The target was a rhodanese domain-containing protein from Pseudomonadota, or possibly one domain of it, and the binder was an antibody Fv.

Target sequence: MRTLILCVVLWLSSSLVASEKPYAPESLPGATILTAEEVISLILANPDLIVIDSRKKTEYIKGHIEGAINILNTELLLEDLDLLVPDRTTALLFYCNGLRCLRSSDSITRVVGWGYTNIYWFRGGWKEWTEKRLPVVTE

Starting heavy and light chains: VH: QVQLVQSGAEVKKPGASVKVSCKAFGYTFTNKGIHWVRQAPGQGLEWVGWIDPNDGETNYAQKFQGRVTMTRDTSISTAYMELSRLRSDDTAVYYCARNPKAIDVLDIWGQGTMVTVSS VL: DIQMTQSPSSVSASVGDRVTIACRASESVGTKLNWYQQRPGKAPQLLIYAARKLLSGVPSRFSGSGSGTDFTLTINSLQPEDFATYYCQQSKSSPYTFGGGTKLEIK

A model of the two together, with the target as the first chain:
């Protein structure tokens, strides 16, 4: 008699973890986290501020923060950023969709590694901005 | 060193097509956009269109829509612009120019290709 | 399409002069405005991007200003190599149109 052990594998529990994006880090070395209100104060106080929208182009054209430049994290290259921001002390502000978007944190990690020293992170991102009904511009 | 090298001058008759090549050196070809700009003799610069070499996406000025085709061959780091149904007012120097993704500028230009359309 | 109007179409000046070139957009382009220099028989070269930012290696006698619809390129203390044609270009939306050019000639 051969005993056949039928292992019915129901792999249900791992799919819930895989289907949700992880939260972005709660802090990043070399970056100062801002609320939407602090972003507004920074923009008003710093006319040379460079705002980088790390979202997909299709999201950017539907609405973004006025003056923001759309650069996806995977397309952020040192040589291009040097053209835009040759002074490594210029204030940079990064944002993406919100707390579950890893693109702006990846972008910040890159620019900190390249020696940019004045980095701000709007971690609450586009979701916080629009929930607070703050000004939106299109392409 | 970074440069764009274009194919040589062309003489065409009205109604023909021309295909200009633009070979990239000194950078990762798929990381930057390629724009095409023309300049008729004694005239200003006219934007024709762009191609993203990474995925082949294109965008053309409406004036050229239906007559221009931009392509690329990533294996040889070369972009192409083909202009069909040529007219005498297509006589111009055609430039390719590089567009870094971070900034919508044309930071490196090819030497230009003269296309002459005459009967 | 966004129309770009440059003025003047030409200007005569001497070495050491200060020259200002104007560029006007038919609608706001924010700061998405570039300046190019074209020497005779040569391809254009980028000078200024984002209205006022100098490309690395561009002499400090060049400056850009403006936002929205009205922009200027200023050349302080002209040098012999500055006699060329200058073009503005909007980079807000396709088609990425150029101004008609300003030819800077030696007096």
């Amino acid at each position: 008699m051969r005993t056949l052990i039928l292992c019915v594998v129901l792999w249900l529990s791992s799919s819930l973890v895989a289907s949700e994006k992880p939260y972005a880090p709660e802090s990043l070395p070399g970056a100062t986290i801002l609320t939407a209100e602090e972003v507004i104060s920074l923009i008003l106080a710093n006319p040379d501020l460079i705002v980088i929208d790390s979202r997909k182009k299709t999201e950017y054209i539907k609405g973004h923060i006025e003056g923001a430049i759309n650069i996806l994290n995977t397309e952020l290259l040192l040589e291009d950023l040097d053209l835009l921001v040759p002074d490594r002390t210029t204030a940079l502000l990064f944002y993406c969709n919100g707390l579950r978007c890893l693109r702006s944190s990846d972008s910040i990690t890159r620019v900190v590694g390249w020696g940019y020293t004045n980095i701000y992170w709007f971690r609450g991102g586009w979701k916080e901005w629009t929930e607070k009904r703050l000004p939106v511009v299109t392409e | 060193q970074v440069q764009l090298v274009q194919s040589g001058a062309e003489v065409k008759k009205p109604g023909a097509s021309v295909k200009v090549s633009c070979k990239a050196f000194g950078y990762t070809f798929t990381n930057k956009g390629i724009h095409w700009v023309r300049q008729a003799p004694g005239q200003g610069l006219e934007w024709v269109g762009w191609i993203d070499p990474n995925d082949g996406e294109t965008n053309y000025a409406q004036k050229f829509q239906g007559r221009v085709t931009m392509t690329r061959d990533t294996s040889i780091s070369t972009a192409y612009m083909e202009l069909s149904r040529l007219r005498s007012d297509d006589t111009a120097v055609y430039y390719c120019a590089r567009n870094p993704k971070a900034i919508d500028v044309l930071d490196i230009w090819g030497q230009g290709t003269m296309v002459t359309v005459s009967s | 399409d966004i129309q770009m109007t440059q003025s003047p179409s030409s200007v005569s000046a001497s070495v050491g002069d200060r020259v200002t070139i104007a560029c006007r957009a038919s609608e706001s382009v924010g700061t998405k405005l570039n300046w190019y220099q074209q020497r005779p028989g040569k391809a254009p070269q980028l000078l200024i991007y984002a209205a006022r930012k100098l490309l690395s290696g561009v002499p400090s006698r060049f400056s850009g200003s403006g936002s929205g619809t009205d922009f200027t390129l200023t050349i302080n203390s002209l040098q012999p190599e500055d006699f060329a044609t200058y073009y503005c270009q909007q980079s807000k939306s396709s088609p990425y149109t150029f101004g008609g050019g300003t030819k800077l000639e030696i007096k």

Numbering runs sequentially along each chain; antibody residues are labelled heavy or light, and all others are the target's. The site combined hydrophobic residues (Ile71, Leu77, Leu83, Leu84) with the acidic pair Glu79 and Asp80. At the start, heavy Lys32 paired with those acids, while CDR-H3, light Tyr49 and light Leu55 covered much of the hydrophobic surface. All structures and binding outcomes here are predictions from modelled interfaces, not measurements.

## Mutant 1: heavy 100

Heavy proline 100, a CDR-H3 residue that only grazed Asp80 and Leu83, was changed to phenylalanine. The mutant scored far above the start and became the baseline. The ring packed against Asp80, Leu83 and Leu84, probably filling unused space. Light Lys53 and light Ser56 also gained hydrogen bonds to the Leu49 and Leu83 backbones, respectively, although heavy Lys32 lost Glu79.

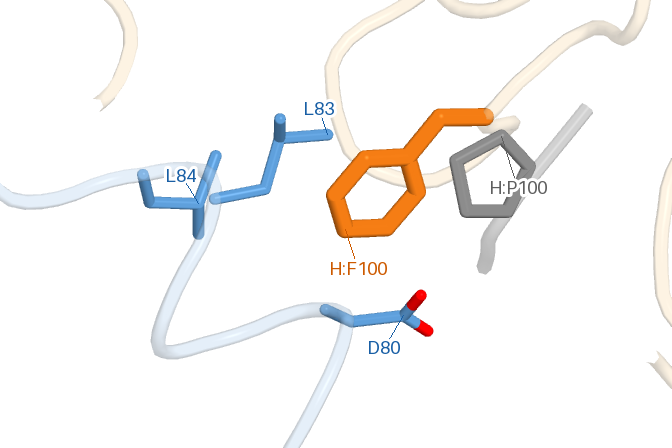
Heavy proline 100 (gray, old) to phenylalanine (orange, new), with target Asp80, Leu83 and Leu84 in blue. Only one of the repeated predictions is pictured each time, with dashes for its possible hydrogen bonds; some don't hold up in repeat predictions, and the text doesn't count them.

## Mutant 2: heavy 102

Heavy alanine 102, resting on Ile71, was changed to methionine. The modelled interaction got much weaker. Methionine kept Ile71 and reached Asp80, but light Tyr49 lost its hydrogen bond to Leu84 and light Leu55 left Leu83. The extra bulk may have disturbed the surrounding fit.

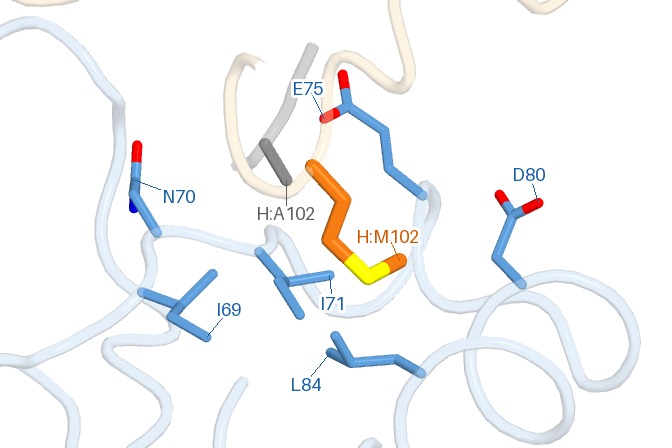
Heavy alanine 102 to methionine, with target Ile71, Asp80 and Leu84.

## Mutant 3: heavy 103

Heavy isoleucine 103, which lay against Ile69 and Leu84, was changed to leucine. This scored below the baseline. Leucine touched the same residues, so the contacts did not explain the drop.

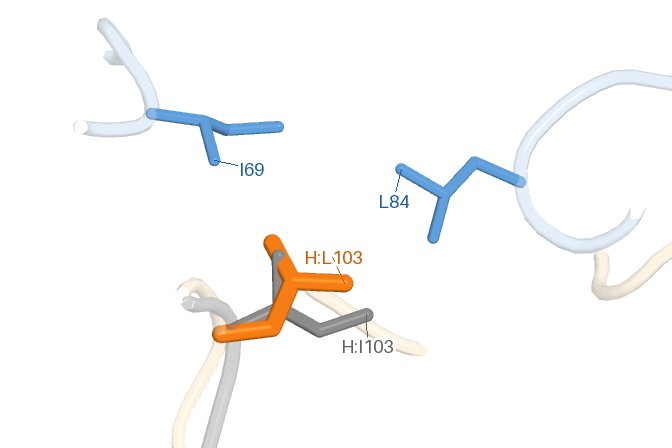
Heavy isoleucine 103 to leucine, with target Ile69 and Leu84.

## Mutant 4: light 53

In CDR-L2, light lysine 53 hydrogen-bonded to the Leu49 backbone and leaned on Ile50. Changing it to asparagine was predicted to be very damaging. The shorter side chain only brushed Ile50 and Ile69, and the antibody shifted, bringing light Lys32 near the similarly charged Lys57. Losing the backbone bond probably contributed.

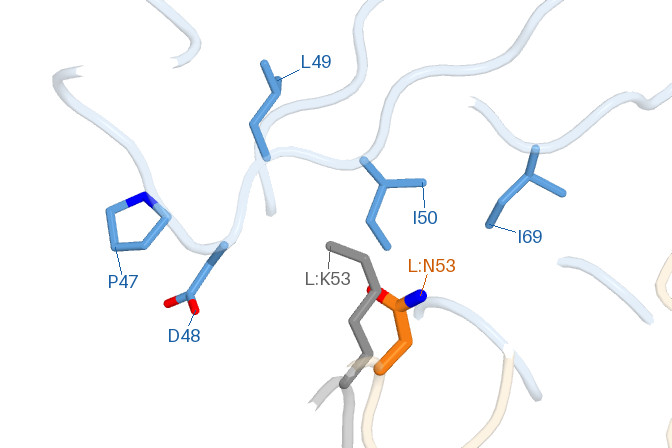
Light lysine 53 to asparagine, with target Leu49, Ile50 and Ile69.

## Mutant 5: heavy 107, light 52 and 53

Light lysine 53 to asparagine returned alongside light arginine 52 to lysine and heavy aspartate 107 to alanine. The arginine had no stable partner, and the aspartate touched Leu83. Together they scored above the baseline and were carried forward.

In a shifted pose, light Lys52 took over the bond to Leu49, plausibly compensating for the asparagine. Heavy Ala107 made no lasting contact, heavy Lys32 regained Glu79, and heavy Lys101 settled against Glu75 and Leu77. No single change could be credited.

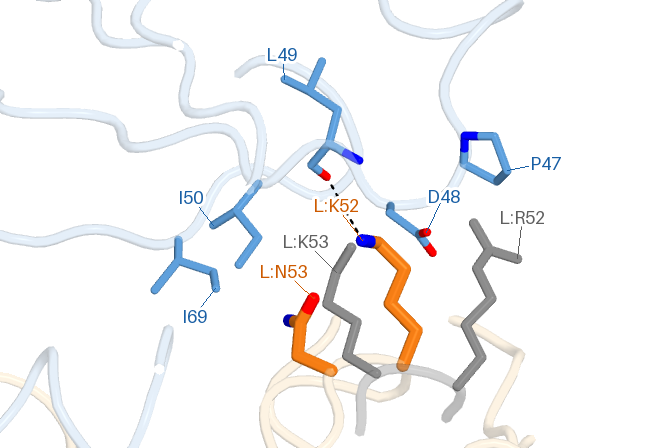
Light lysine 53 to asparagine and light arginine 52 to lysine, with target Asp48, Leu49 and Ile50.

## Mutant 6: heavy 31 and 103

Heavy asparagine 31, at the fringe of Leu77 and Glu79, went to isoleucine, and heavy isoleucine 103, on Leu84, went to proline. The pair scored far below the baseline. Heavy Ile31 packed against Leu77, but heavy Pro103 met Lys57 instead of Leu84, and heavy Lys101 lost its backbone hydrogen bond to Asp80. Proline may have reshaped CDR-H3, though its effect was not isolated.

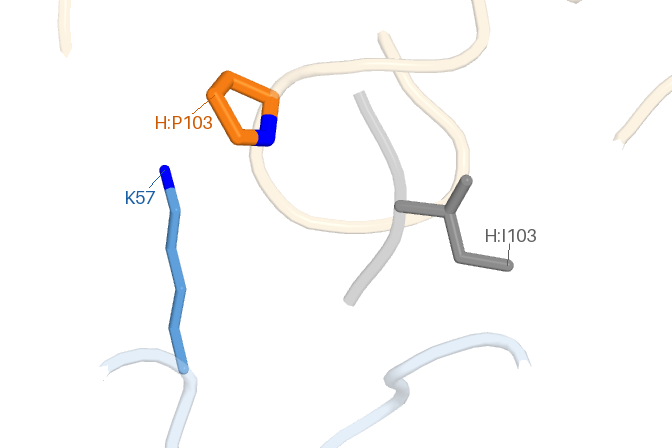
Heavy isoleucine 103 to proline, with target Lys57 and the old binder overlaid on the new pose.

## Mutant 7: heavy 102

Heavy alanine 102, still on Ile71, was changed to lysine. The modelled interaction weakened sharply. Lysine lay against Lys57 and Glu75 instead, while heavy Lys32 lost Glu79 and heavy Lys101 lost Leu77 and Asp80. A long, charged side chain apparently could not use alanine's place.

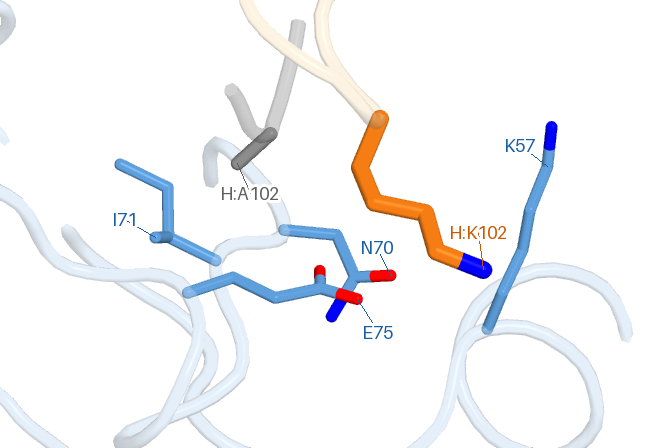
Heavy alanine 102 to lysine, with target Lys57, Ile71 and Glu75.

## Mutant 8: heavy 102

At the same Ile71 contact, heavy alanine 102 was changed to valine. This was predicted to be strongly damaging. Valine kept Ile71 and added Glu75, so lost contacts were not the explanation. Taken with methionine and lysine, it suggested room for only a very small side chain.

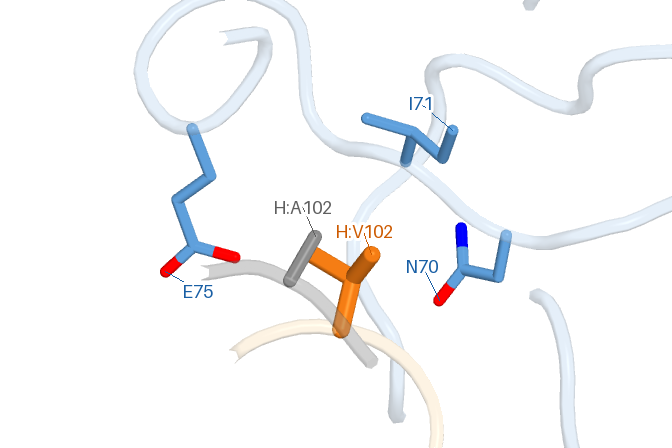
Heavy alanine 102 to valine, with target Asn70, Ile71 and Glu75.

## Mutant 9: heavy 100

Heavy phenylalanine 100, spanning Asp80, Leu83 and Leu84, was changed to leucine. The modelled interaction got stronger, giving a new baseline. Leucine retained Asp80 and Leu84 but gave up Leu83. Perhaps a smaller, more flexible hydrophobic group fitted more easily than the ring.

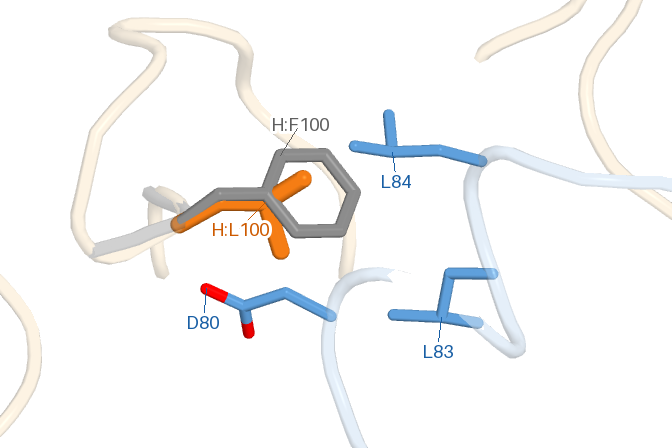
Heavy phenylalanine 100 to leucine, with target Asp80, Leu83 and Leu84.

## Mutant 10: light 31, 52 and 54

This mutant changed light threonine 31 to lysine, light lysine 52 to methionine and light leucine 54 to serine. Of the old residues, only light Lys52 had a firm contact, its bond to Leu49. The combination scored far below the baseline. Light Lys31 reached Gly67 and light Ser54 skimmed Leu84, while light Met52 had no stable partner. Methionine's side chain cannot donate the lost hydrogen bond, a likely but unisolated cause.

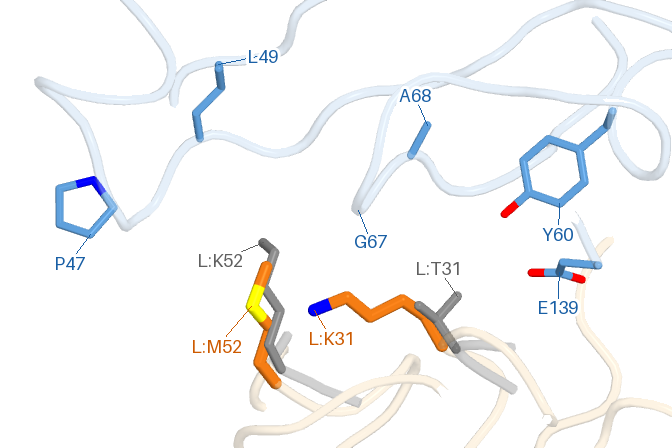
Light threonine 31 to lysine and light lysine 52 to methionine, with target Leu49 and Gly67.

## Mutant 11: light 49

Light tyrosine 49, a framework residue that packed against Leu84 and hydrogen-bonded to its backbone, was changed to valine. The change was predicted to be damaging. Valine preserved the packing but lacks a hydroxyl, and the missing bond probably outweighed a new salt bridge from heavy Arg98 to Asp80.

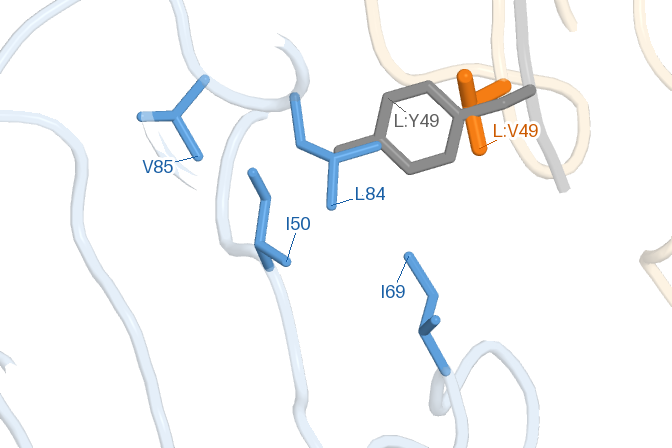
Light tyrosine 49 to valine, with target Leu84 and Val85.

## Mutant 12: heavy 103, light 31

Heavy isoleucine 103, now on Ile71 and Leu84, went to leucine, and light threonine 31, loosely near Tyr60, Ala68 and Glu139, went to glycine. Predicted to be advantageous, the pair became the baseline. Heavy Leu103 held Leu84 and light Gly31 hardly reached Glu139, so the contacts offered no clear reason. Since this leucine had scored lower in mutant 3, either the glycine or the altered background may have mattered.

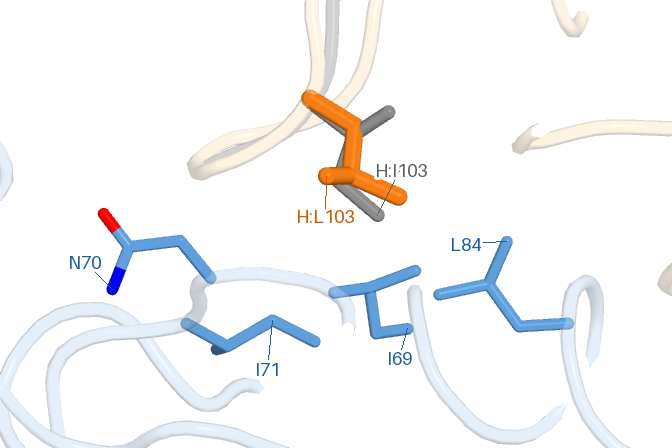
Heavy isoleucine 103 to leucine, with target Ile69, Ile71 and Leu84.

## Mutant 13: heavy 32

Heavy lysine 32, the CDR-H1 partner of Glu79 and Asp80, was changed to arginine. It scored about level with the baseline and was not kept. Both salt bridges survived, suggesting that either positive side chain served. Added bridges from heavy Arg98 to the same acids brought no evident benefit.

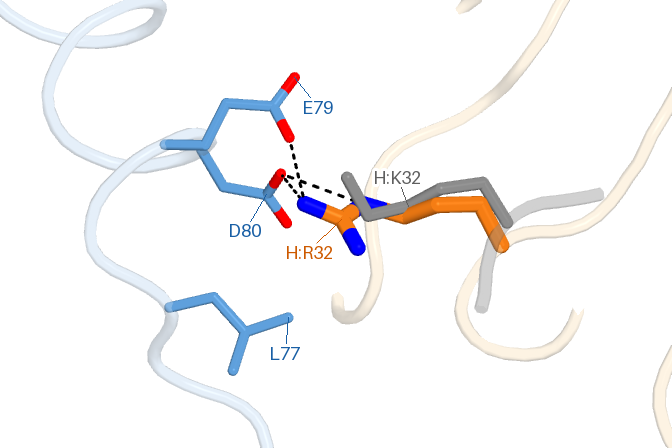
Heavy lysine 32 to arginine, with target Leu77, Glu79 and Asp80.

## Mutant 14: light 53

Light asparagine 53, in glancing contact with Leu49, Ile50 and Ile69, was changed to arginine. This was predicted to be tolerated without gain, and the baseline stood. Arginine bonded to the Asp48 and Leu49 backbones and lay on Ile50, but light Lys52 lost its bond to Leu49. The neighbours seemed to trade one role.

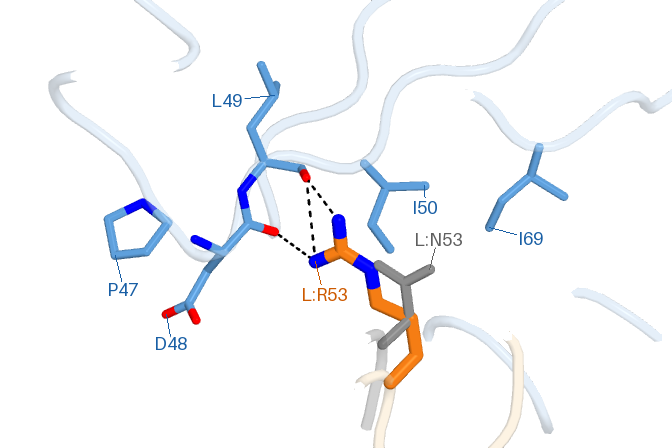
Light asparagine 53 to arginine, with target Asp48, Leu49 and Ile50.

## Mutant 15: heavy 101, light 53

Heavy lysine 101 went to asparagine and the loosely engaged light asparagine 53 to phenylalanine. The lysine had lain along Glu75 and Leu77, its backbone bonded to Asp80. A much weaker modelled interaction resulted. Heavy Asn101 scarcely reached Glu75 and Asp80, and although light Phe53 packed against Ile50, light Lys52 lost Leu49. Either loss could have been responsible.

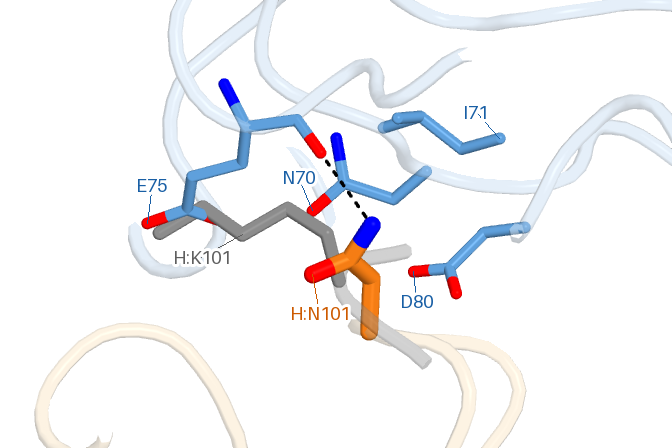
Heavy lysine 101 to asparagine, with target Glu75 and Asp80 and the old binder overlaid on the new pose.

## Mutant 16: heavy 32, light 32

Heavy lysine 32, bridging Glu79 and Asp80, was changed to histidine, and light lysine 32, paired with Glu139, to aspartate. The mutant scored below the baseline. Histidine made only a hydrogen bond to Glu79, and aspartate put a negative charge beside Glu139. Both plausibly worsened the charge match.

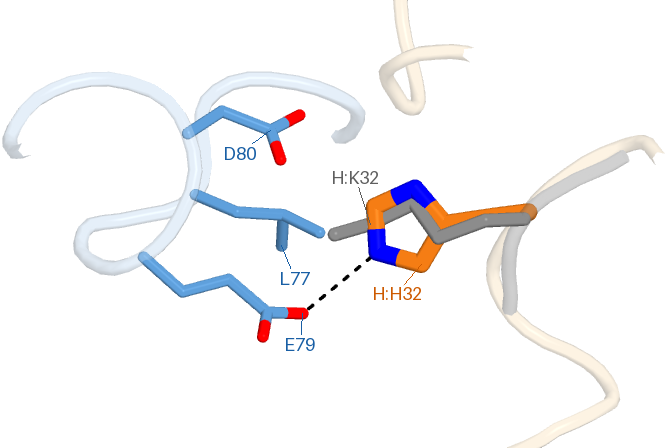
Heavy lysine 32 to histidine, with target Glu79 and Asp80.

## Mutant 17: heavy 27, light 32 and 92

Heavy tyrosine 27 went to threonine, light lysine 32 to glycine and light lysine 92 to tyrosine. Light Lys32 had bridged to Glu139, whereas heavy Tyr27 only brushed Glu79 and light Lys92 only brushed Glu139. The modelled interaction got weaker. Heavy Thr27 hydrogen-bonded to Glu79, but the Glu139 bridge disappeared, as did the light chain's bonds to the Leu49 and Leu84 backbones. These losses probably outweighed the gain, though none could be pinned on one change with certainty.

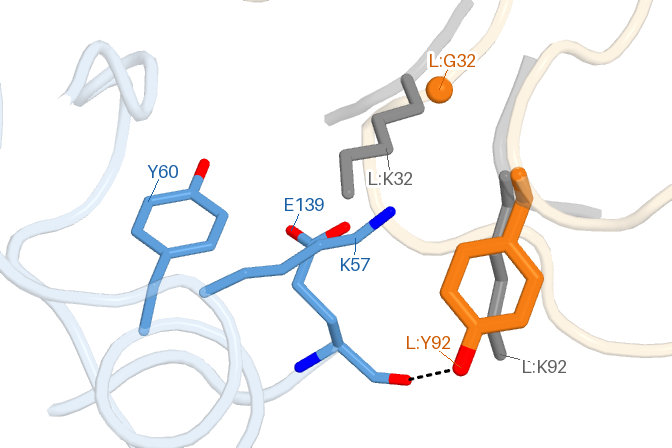
Light lysine 32 to glycine and light lysine 92 to tyrosine, with target Lys57, Tyr60 and Glu139.

## What the predictions favored

Mutant 12 was the best design and scored far above the start. It carried heavy Leu100, Leu103 and Ala107, and light Gly31, Lys52 and Asn53.

Final sequence: VH: QVQLVQSGAEVKKPGASVKVSCKAFGYTFTNKGIHWVRQAPGQGLEWVGWIDPNDGETNYAQKFQGRVTMTRDTSISTAYMELSRLRSDDTAVYYCARNLKALDVLAIWGQGTMVTVSS VL: DIQMTQSPSSVSASVGDRVTIACRASESVGGKLNWYQQRPGKAPQLLIYAAKNLLSGVPSRFSGSGSGTDFTLTINSLQPEDFATYYCQQSKSSPYTFGGGTKLEIK

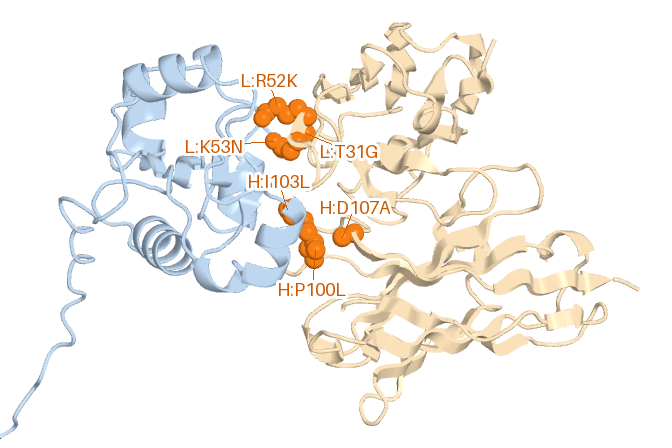
The final complex, with the target pale blue, the binder pale orange and side chains differing from the start as orange spheres.

The predictions favored a closely fitted CDR-H3: leucine ahead of phenylalanine, and both well ahead of proline, at heavy 100; lysine along Glu75 and Leu77 at heavy 101; alanine against Ile71 at heavy 102; and an aliphatic residue on Leu84 at heavy 103. Light Leu55 and Ser56 covered Leu83.

Around that core, they favored positive side chains at heavy 32, facing Glu79 and Asp80, and probably at light 32, facing Glu139. They also favored donors to the target backbone: light Tyr49 for Leu84, and a long basic residue at light 52 or 53 for Leu49. The changes to avoid were enlarging heavy 102, removing those donors without replacement and, on evidence from combined changes only, placing proline at heavy 103, shortening heavy 101 or giving up the salt bridges.